Refining a nanobody against a winged helix-turn-helix regulator

The starting design is a nanobody that sits across helices and a strand-loop-strand hairpin of its target, a winged helix-turn-helix transcriptional regulator from Candidatus Limadaptatus. All structures and outcomes here are computed predictions, and none was measured in the laboratory.

Target: MEEKKFISICKALGDNNRMKIVKMLKKGSLCANDILKHLDCSQPTLSYHMKLLVESGIVRSRKQGLWTFYTVDRRVADNFAAHIVNVCTPAEELAKDADPAK

Starting nanobody: QVQLVESGGGSVQAGGSLRLSCAASGSISSLSDMGWFRQAPGKEREGVAALNVSSGKTYYADSVKGRFTVSLDNAKNTVYLQMNSLKPEDTALYYCAADDKRKETVYGYFDISYWGQGTQVTVSA

Co-folded model of the target and the binder:
């Protein structure tokens, strides 16, 4: 995962409301009105949160008529999780797994 | 700029029918979707029906499927909502809505570009 994209996802998830939104999407796709029902925020504030989540790539959006639906991008989420593990793994452990041809 | 003007609201008994009209004017060539939302007192505004202007594909809320029909008259740039088998729960202020296809996707999935002023529909038991 590119470092710029990884940092973007970290910034997007680093908020109480945005983390709540991502947890709501565990059940599948939701539209903006469904999300708004469970947050104590205005419609413009929710739009800002969804913008940050979509721009990071962790959430995808899909338009059907005048409705917009959101879902977690599973491939991006899996790559993000793998990148966190790599970043937090001691260099000595990474060197053993990488086994560079000496 | 796009202006949306609703008409056709009124009072009707349960089981009755009404037809709402929404005339679009201004920079209408850029519209991607048109449709209807409604808001009952004390409730959140909810989507009712919509159509894609170019393909003609229609979308409906589950609560109105089979009873409501959305359609477009391209010559008049007017979207209609035919409401049949009306129920007291359909009582609401009905808004015409339209989206602009030039709108940035990052900002626009939640934000509707244009709204009408609304027309009242009242269904008595």
């Amino acid at each position: 995962m590119e470092e710029k994209k990884f940092i973007s996802i970290c910034k997007a998830l680093g908020d109480n409301n945005r983390m709540k939104i991502v947890k709501m999407l565990k059940k599948g796709s939701l539209c903006a009105n469904d999300i708004l029902k469970h947050l104590d925020c205005s419609q413009p504030t929710l739009s800002y949160h969804m913008k940050l989540l979509v721009e990071s790539g962790i959430v995808r959006s899909r338009k059907q008529g005048l409705w917009t639906f959101y879902t977690v991008d599973r491939r991006v989420a899996d790559n993000f999780a793998a990148h966190i593990v790599n970043v937090c793994t001691p260099a000595e452990e990474l060197a053993k797994d990488a086994d560079p041809a000496k | 700029q796009v202006q949306l003007v609703e008409s056709g609201g009124g009072s009707v008994q349960a089981g009755g029918s009404l037809r709402l009209s929404c005339a679009a004017s201004g920079s209408i060539s850029s519209l991607s979707d048109m449709g209807w939302f409604r808001q009952a007192p004390g409730k959140e505004r909810e989507g009712v029906a919509a159509l894609n202007v170019s393909s003609g594909k229609t979308y409906y809320a589950d609560s109105v499927k089979g009873r409501f029909t959305v359609s477009l008259d391209n010559a008049k740039n007017t979207v209609y909502l035919q409401m049949n088998s009306l129920k007291p729960e359909d009582t609401a202020l009905y808004y015409c809505a339209a989206d602009d296809k030039r709108k940035e996707t990052v900002y626009g999935y939640f934000d509707i570009s244009y709204w009408g002023q609304g027309t009242q529909v009242t269904v008595s038991a």

Numbering runs sequentially along each chain, not by an antibody scheme. The binder's D33, F37, A50, Y59, D99 and I112 gather around the hairpin, target residues K63 to W67. Its third binding loop, CDR3, also reaches the helices through Y107, F110 and D111. Each round changes the template, the best design so far, and is compared with it.

Round 1 makes Y107S, Y109M and I112F in CDR3. Y107 rests against target K51, Y109 has no lasting contact, and I112 touches target L66. The set is predicted to impair binding and gives no reliable pose. Shrinking one contact residue while enlarging another may spoil the fit.

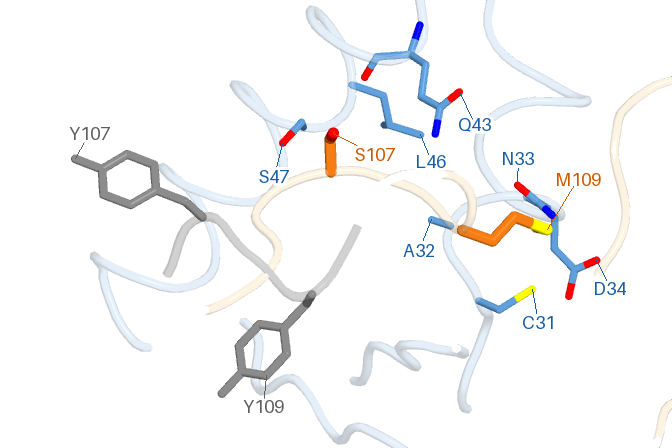
Y107S and Y109M overlaid on the earlier pose near target A32, Q43 and S47, with old side chains gray, new ones orange and target residues blue. Each close-up shows one of several predicted models, with close polar atoms joined by dashes; the description keeps to bonds found in a majority of the models.

Round 2 tries D33F and Y59F. D33, in CDR1, forms a salt bridge with target K63 and touches G65 and L66; Y59, in CDR2, lies against target Q64, G65 and W67. The variant is inferior by the score, and its placement is uncertain. Phenylalanine may be too bulky at 33, though the lost tyrosine hydroxyl could also matter.

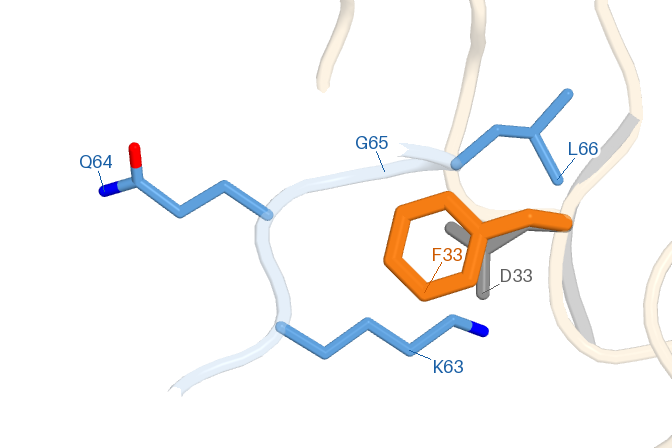
D33F overlaid on the earlier pose beside target K63 to L66.

Round 3 changes the same aspartate with D33N, adding S55T and R102N at positions without steady contacts. The modelled interaction is about as strong as before, and the template stays. The new asparagine still touches target G65 and L66 but loses the salt bridge, suggesting that size matters more here than charge.

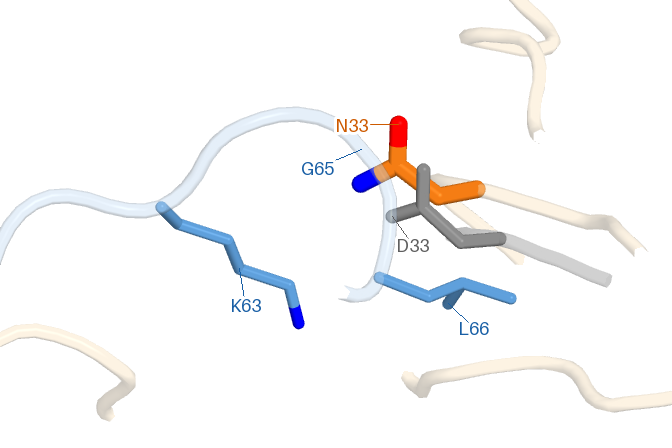
D33N beside target K63, G65 and L66.

Round 4 introduces D99Y, Y107W and I112W. D99 pairs with target K63 and touches L66, while Y107 meets target K51 and I112 meets L66. Affinity is expected to fall, and no dependable pose emerges. Three larger side chains may crowd the interface.

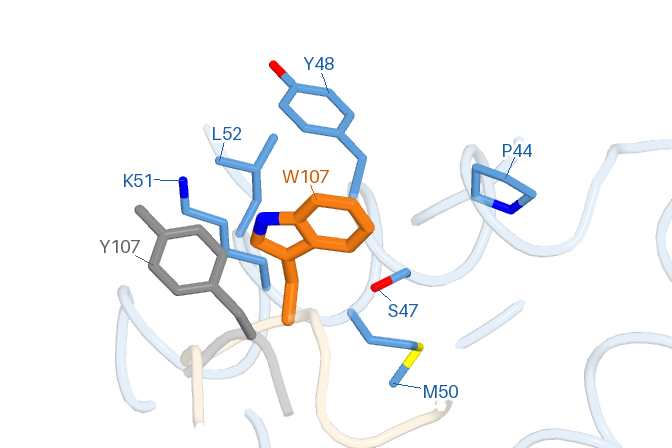
Y107W overlaid on the earlier pose near target S47, M50 and K51.

In round 5, D33E lengthens the partner of target K63, and Y109S trims a residue with no regular contact. The pair is predicted to impair binding, leaving the pose unresolved. Glutamate keeps the charge, so its extra length may be the problem, unless the loop needs the ring at 109.

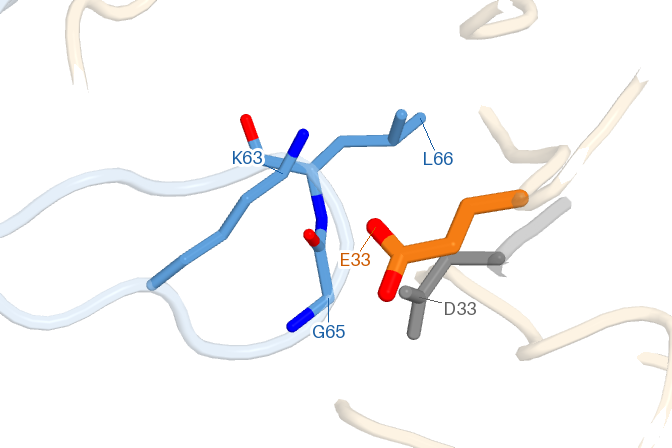
D33E near target K63, G65 and L66.

Round 6 combines G35F, D99I and V106A. G35 only grazes target L66, D99 meets K63 and L66, and V106 has no steady partner. The modelled interaction gets weaker, with no trustworthy placement. Glycine may leave room for the hairpin tip that a ring would fill.

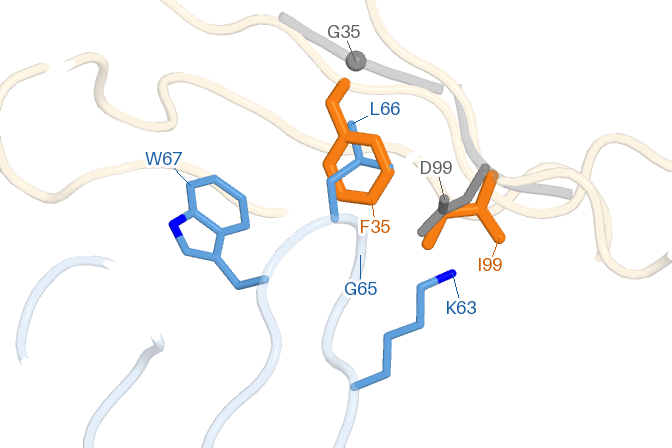
D99I and G35F overlaid on the earlier pose near target K63, G65 and L66.

Round 7 pairs Y107N, at the contact with target K51, with Y109F, which has no firm contact to lose. The score is essentially level, and neither is kept. N107 just brushes target K51 and F109 brushes T68, so Y107 seems to contribute little in this template.

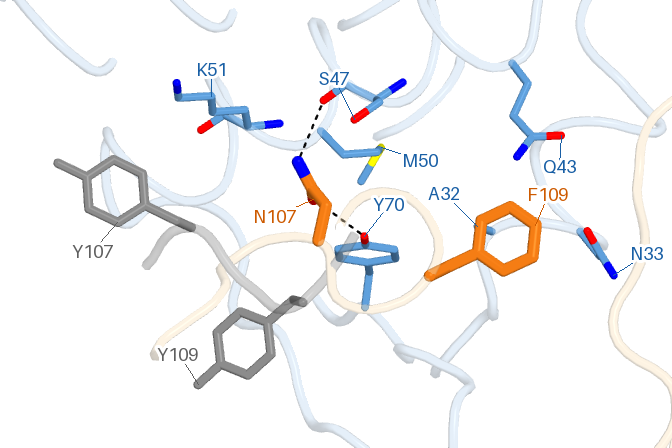
Y109F and Y107N near target Q43, S47 and K51, with the old binder overlaid on the new pose.

Round 8 makes G35K, F110V and D111T. G35 borders target L66, F110 lies against A32, Q43, L46 and S47, and D111 hydrogen-bonds to S47. The changes are expected to reduce affinity, and the pose is uncertain. Crowding at the hairpin or a looser hold on the helices could be responsible.

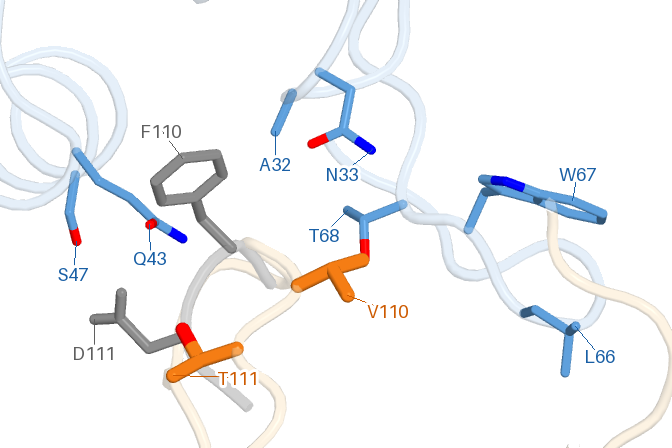
F110V and D111T near target A32, Q43 and S47.

Round 9 tries D99L, R102N and F110N, altering a partner of target K63, a non-contacting residue and the ring on the helices. Predicted binding hardly moves, so the template stands. L99 touches target K63 without a salt bridge, and N110 only skims Q43 and P44. Meanwhile, V106 gains a backbone hydrogen bond to target T68 and Y107 reaches S47, which may offset the losses.

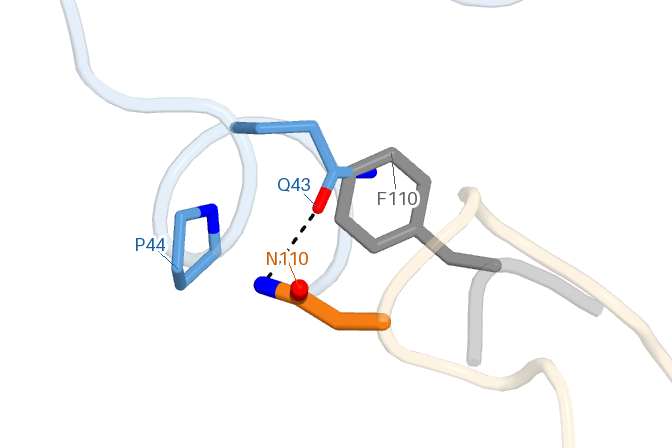
F110N near target Q43 and P44, with the old binder overlaid on the new pose.

Round 10 brings Y59P, D99Y and Y109F. Y59 and D99 both touch the hairpin, whereas Y109 has no settled contact. This variant is inferior by the score and lacks a reliable pose. Y109F was tolerated in round 7, so suspicion falls on the other two; proline removes the ring covering the hairpin and may distort the backbone.

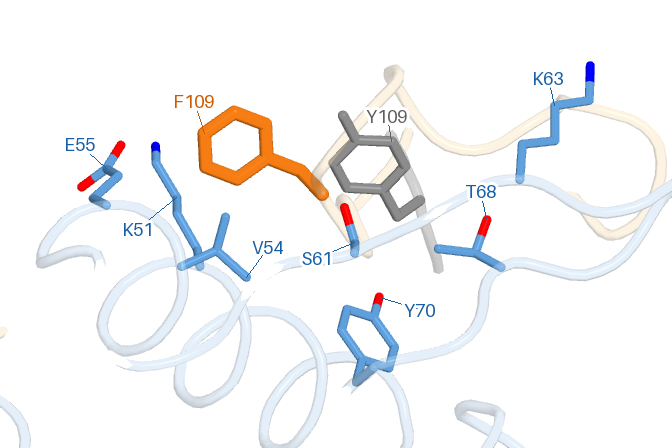
Y109F near target K51, V54 and Y70.

Round 11 makes R102N, E104P and G108V, all at CDR3 positions without steady target contacts. The modelled interaction gets much stronger, and this becomes the template. V108 settles against target A32, Q43, L46 and S47, the patch F110 occupied, while F110 now meets Q43 and P44. V106 gains a backbone hydrogen bond to target T68, and Y107 reaches S47, though D99 leaves L66. Valine probably suits this partly hydrophobic patch, and P104, which makes no contact, may stiffen the loop. The three changes share the credit.

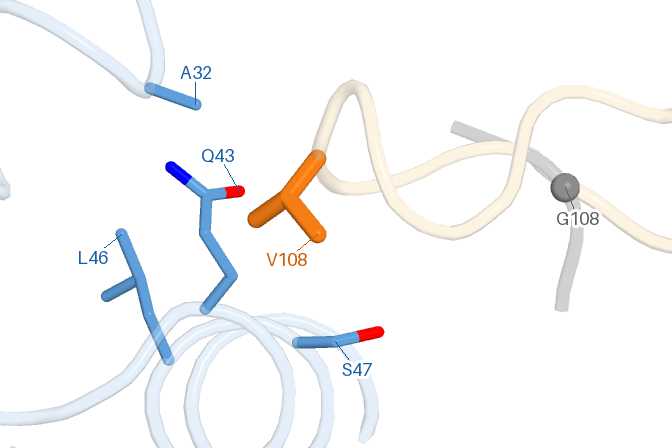
G108V against target A32, Q43, L46 and S47, with the old binder overlaid on the new pose.

Round 12 tests G35R, D99E and Y109T. G35 borders target L66, D99 pairs with K63, and Y109 now leans on Q43. A large loss of affinity is expected, and no convincing pose is found. Arginine may again overfill the space at 35.

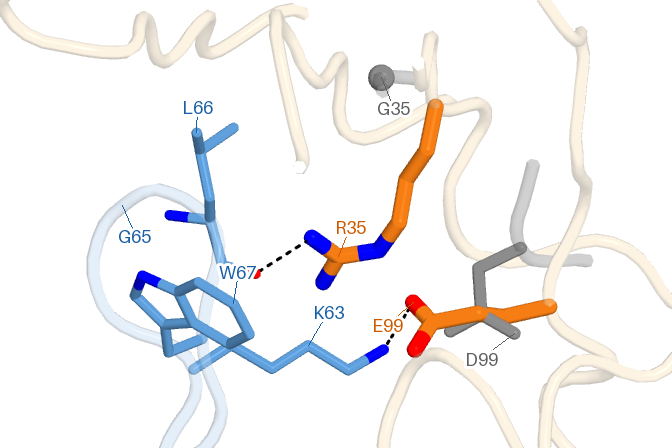
G35R and D99E near target K63, G65 and L66.

Round 13 applies S32M, G35I and Y107H. S32 and G35 lightly touch the hairpin. Y107 now spreads over target S47, M50, K51, V54 and Y70, with a backbone hydrogen bond to Y70. The set is predicted to impair binding severely, and the pose is unresolved. Histidine would cover less of this surface, and isoleucine may crowd target L66.

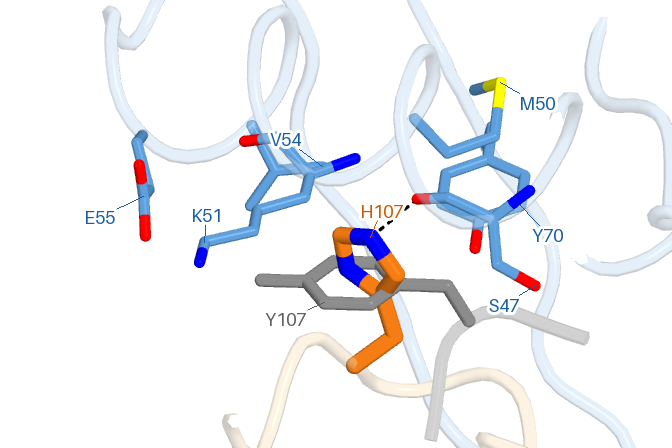
Y107H near target S47, M50, K51, V54 and Y70.

Round 14 pairs S55T, which has no steady contact, with F110A, whose old ring touches target Q43 and P44. The variant is superior by the score, and both changes enter the template. A110 touches target Q43 and forms a backbone hydrogen bond to it, while T55 still makes no contact. With V108 filling the helical patch, a small side chain may let the backbone approach more closely.

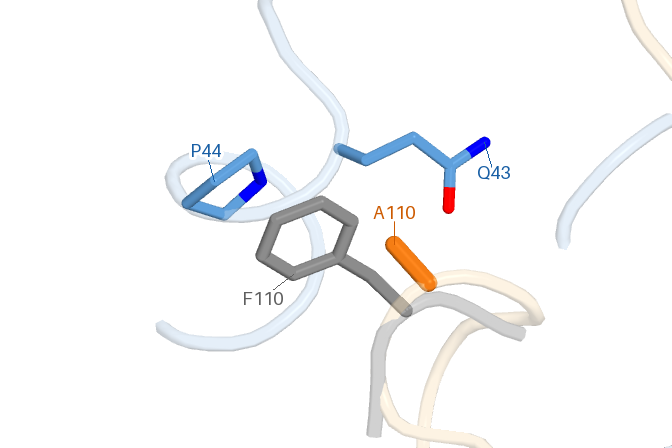
F110A beside target Q43 and P44.

Round 15 makes D33S, V108N and I112V. D33 pairs with target K63, V108 fills the helical patch, and I112 touches target L66. The modelled interaction gets far weaker, with no dependable placement. A polar amide probably suits the patch poorly, and both other changes shorten hairpin contacts.

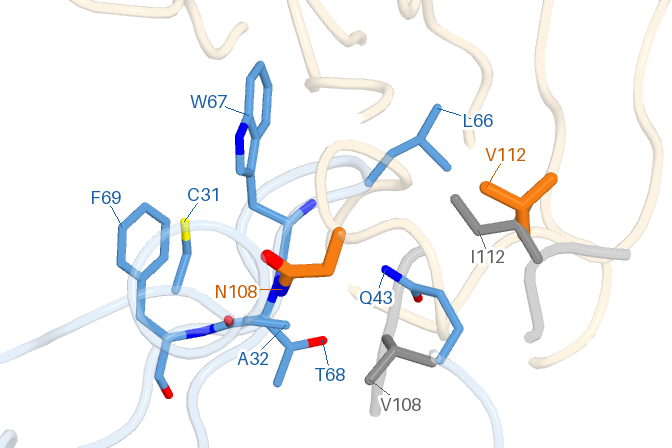
V108N and I112V overlaid on the earlier pose near target A32, Q43 and L66.

Round 16 tries V108G and A110N, at the helical patch and the contact with target Q43. The pair is expected to reduce affinity sharply. G108 forms a backbone hydrogen bond to target Y70 but leaves the patch, and N110 touches Q43 without the hydrogen bond. The backbone bonds from binder R45 to target N33 and from V106 to target T68 vanish, as does Y107's packing against target Y70. This suggests that valine helps position the whole loop, although A110N may contribute.

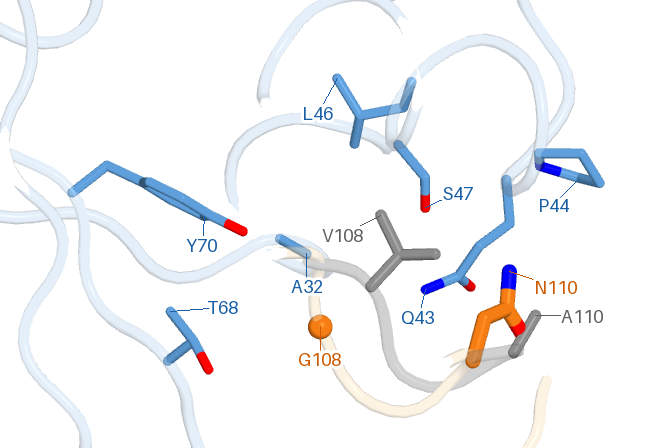
V108G and A110N near target A32, Q43, L46 and Y70.

Round 17 introduces S32T, N52D and T105V. S32 grazes target K63, and the others have no steady contacts. The set is predicted to improve binding and is carried forward. T32 still only grazes K63, and D52 and V105 gain no partners, so the contacts do not explain the result.

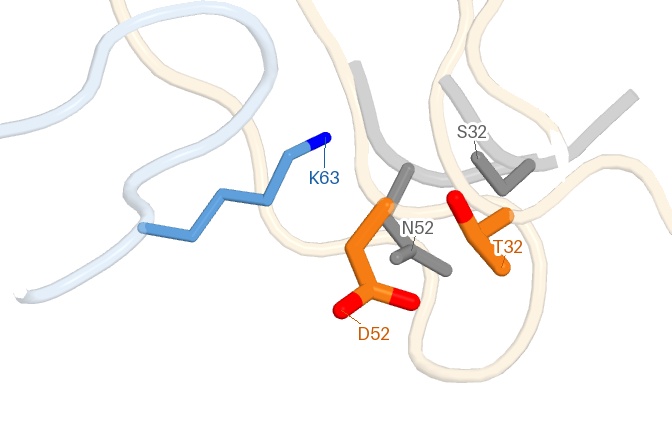
S32T and N52D with target K63.

Round 18 makes A110V, D111N and I112G. A110 bonds to target Q43, D111 bonds to S47, and I112 touches L66. The variant is far inferior by the score, and its pose is uncertain. Glycine removes a hydrophobic contact, and the other changes may disturb two hydrogen bonds.

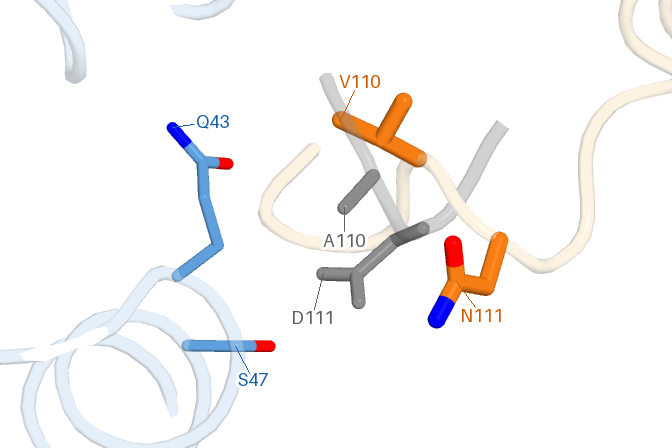
A110V and D111N overlaid on the earlier pose near target Q43 and S47.

Round 19 combines D33G, A50G and Y107N. D33 and A50 touch the hairpin, and Y107 covers the surface around target M50. Predicted binding suffers badly, and no reliable pose remains. Y107N was tolerated in round 7, but the tyrosine now has more contacts to lose, and the glycines also strip side chains from the hairpin contact.

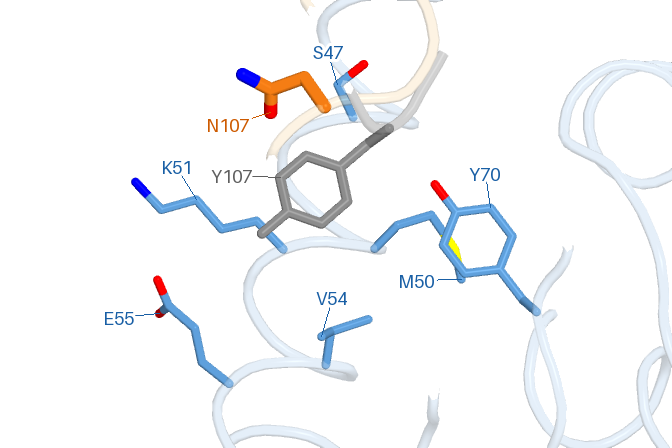
Y107N near target S47, M50, K51, V54 and Y70.

The best design overall comes from round 17 and carries S32T, N52D, S55T, R102N, E104P, T105V, G108V and F110A. It is far superior to the start by the score, with a confidently predicted interface.

Final nanobody: QVQLVESGGGSVQAGGSLRLSCAASGSISSLTDMGWFRQAPGKEREGVAALDVSTGKTYYADSVKGRFTVSLDNAKNTVYLQMNSLKPEDTALYYCAADDKNKPVVYVYADISYWGQGTQVTVSA

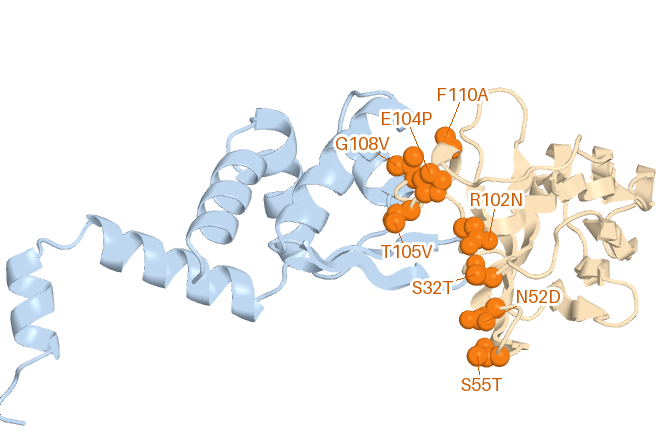
The final complex, with the target pale blue, the binder pale orange and side chains that differ from the start as orange spheres.

The predictions favor a binder that holds both hairpin and helices, though no change was tested alone. At the hairpin, they favor keeping binder F37, A50, Y59 and I112 as a largely hydrophobic surround for target G65, L66 and W67. Aspartates at 33 and 99 pair with target K63, although each salt bridge could be lost in a variant of similar predicted strength.

On the helices, they favor a compact hydrophobic valine at 108 against target A32 and L46, and a broad aromatic at 107 across target M50, K51, V54 and Y70. A small alanine at 110 and an aspartate at 111 complete the fit by hydrogen-bonding to target Q43 and S47, while the backbone at 106 and 107 bonds to target T68 and Y70. The predictions argue against bulk at 33 or 35, any of the tested replacements for I112, and glycine or a polar side chain at 108.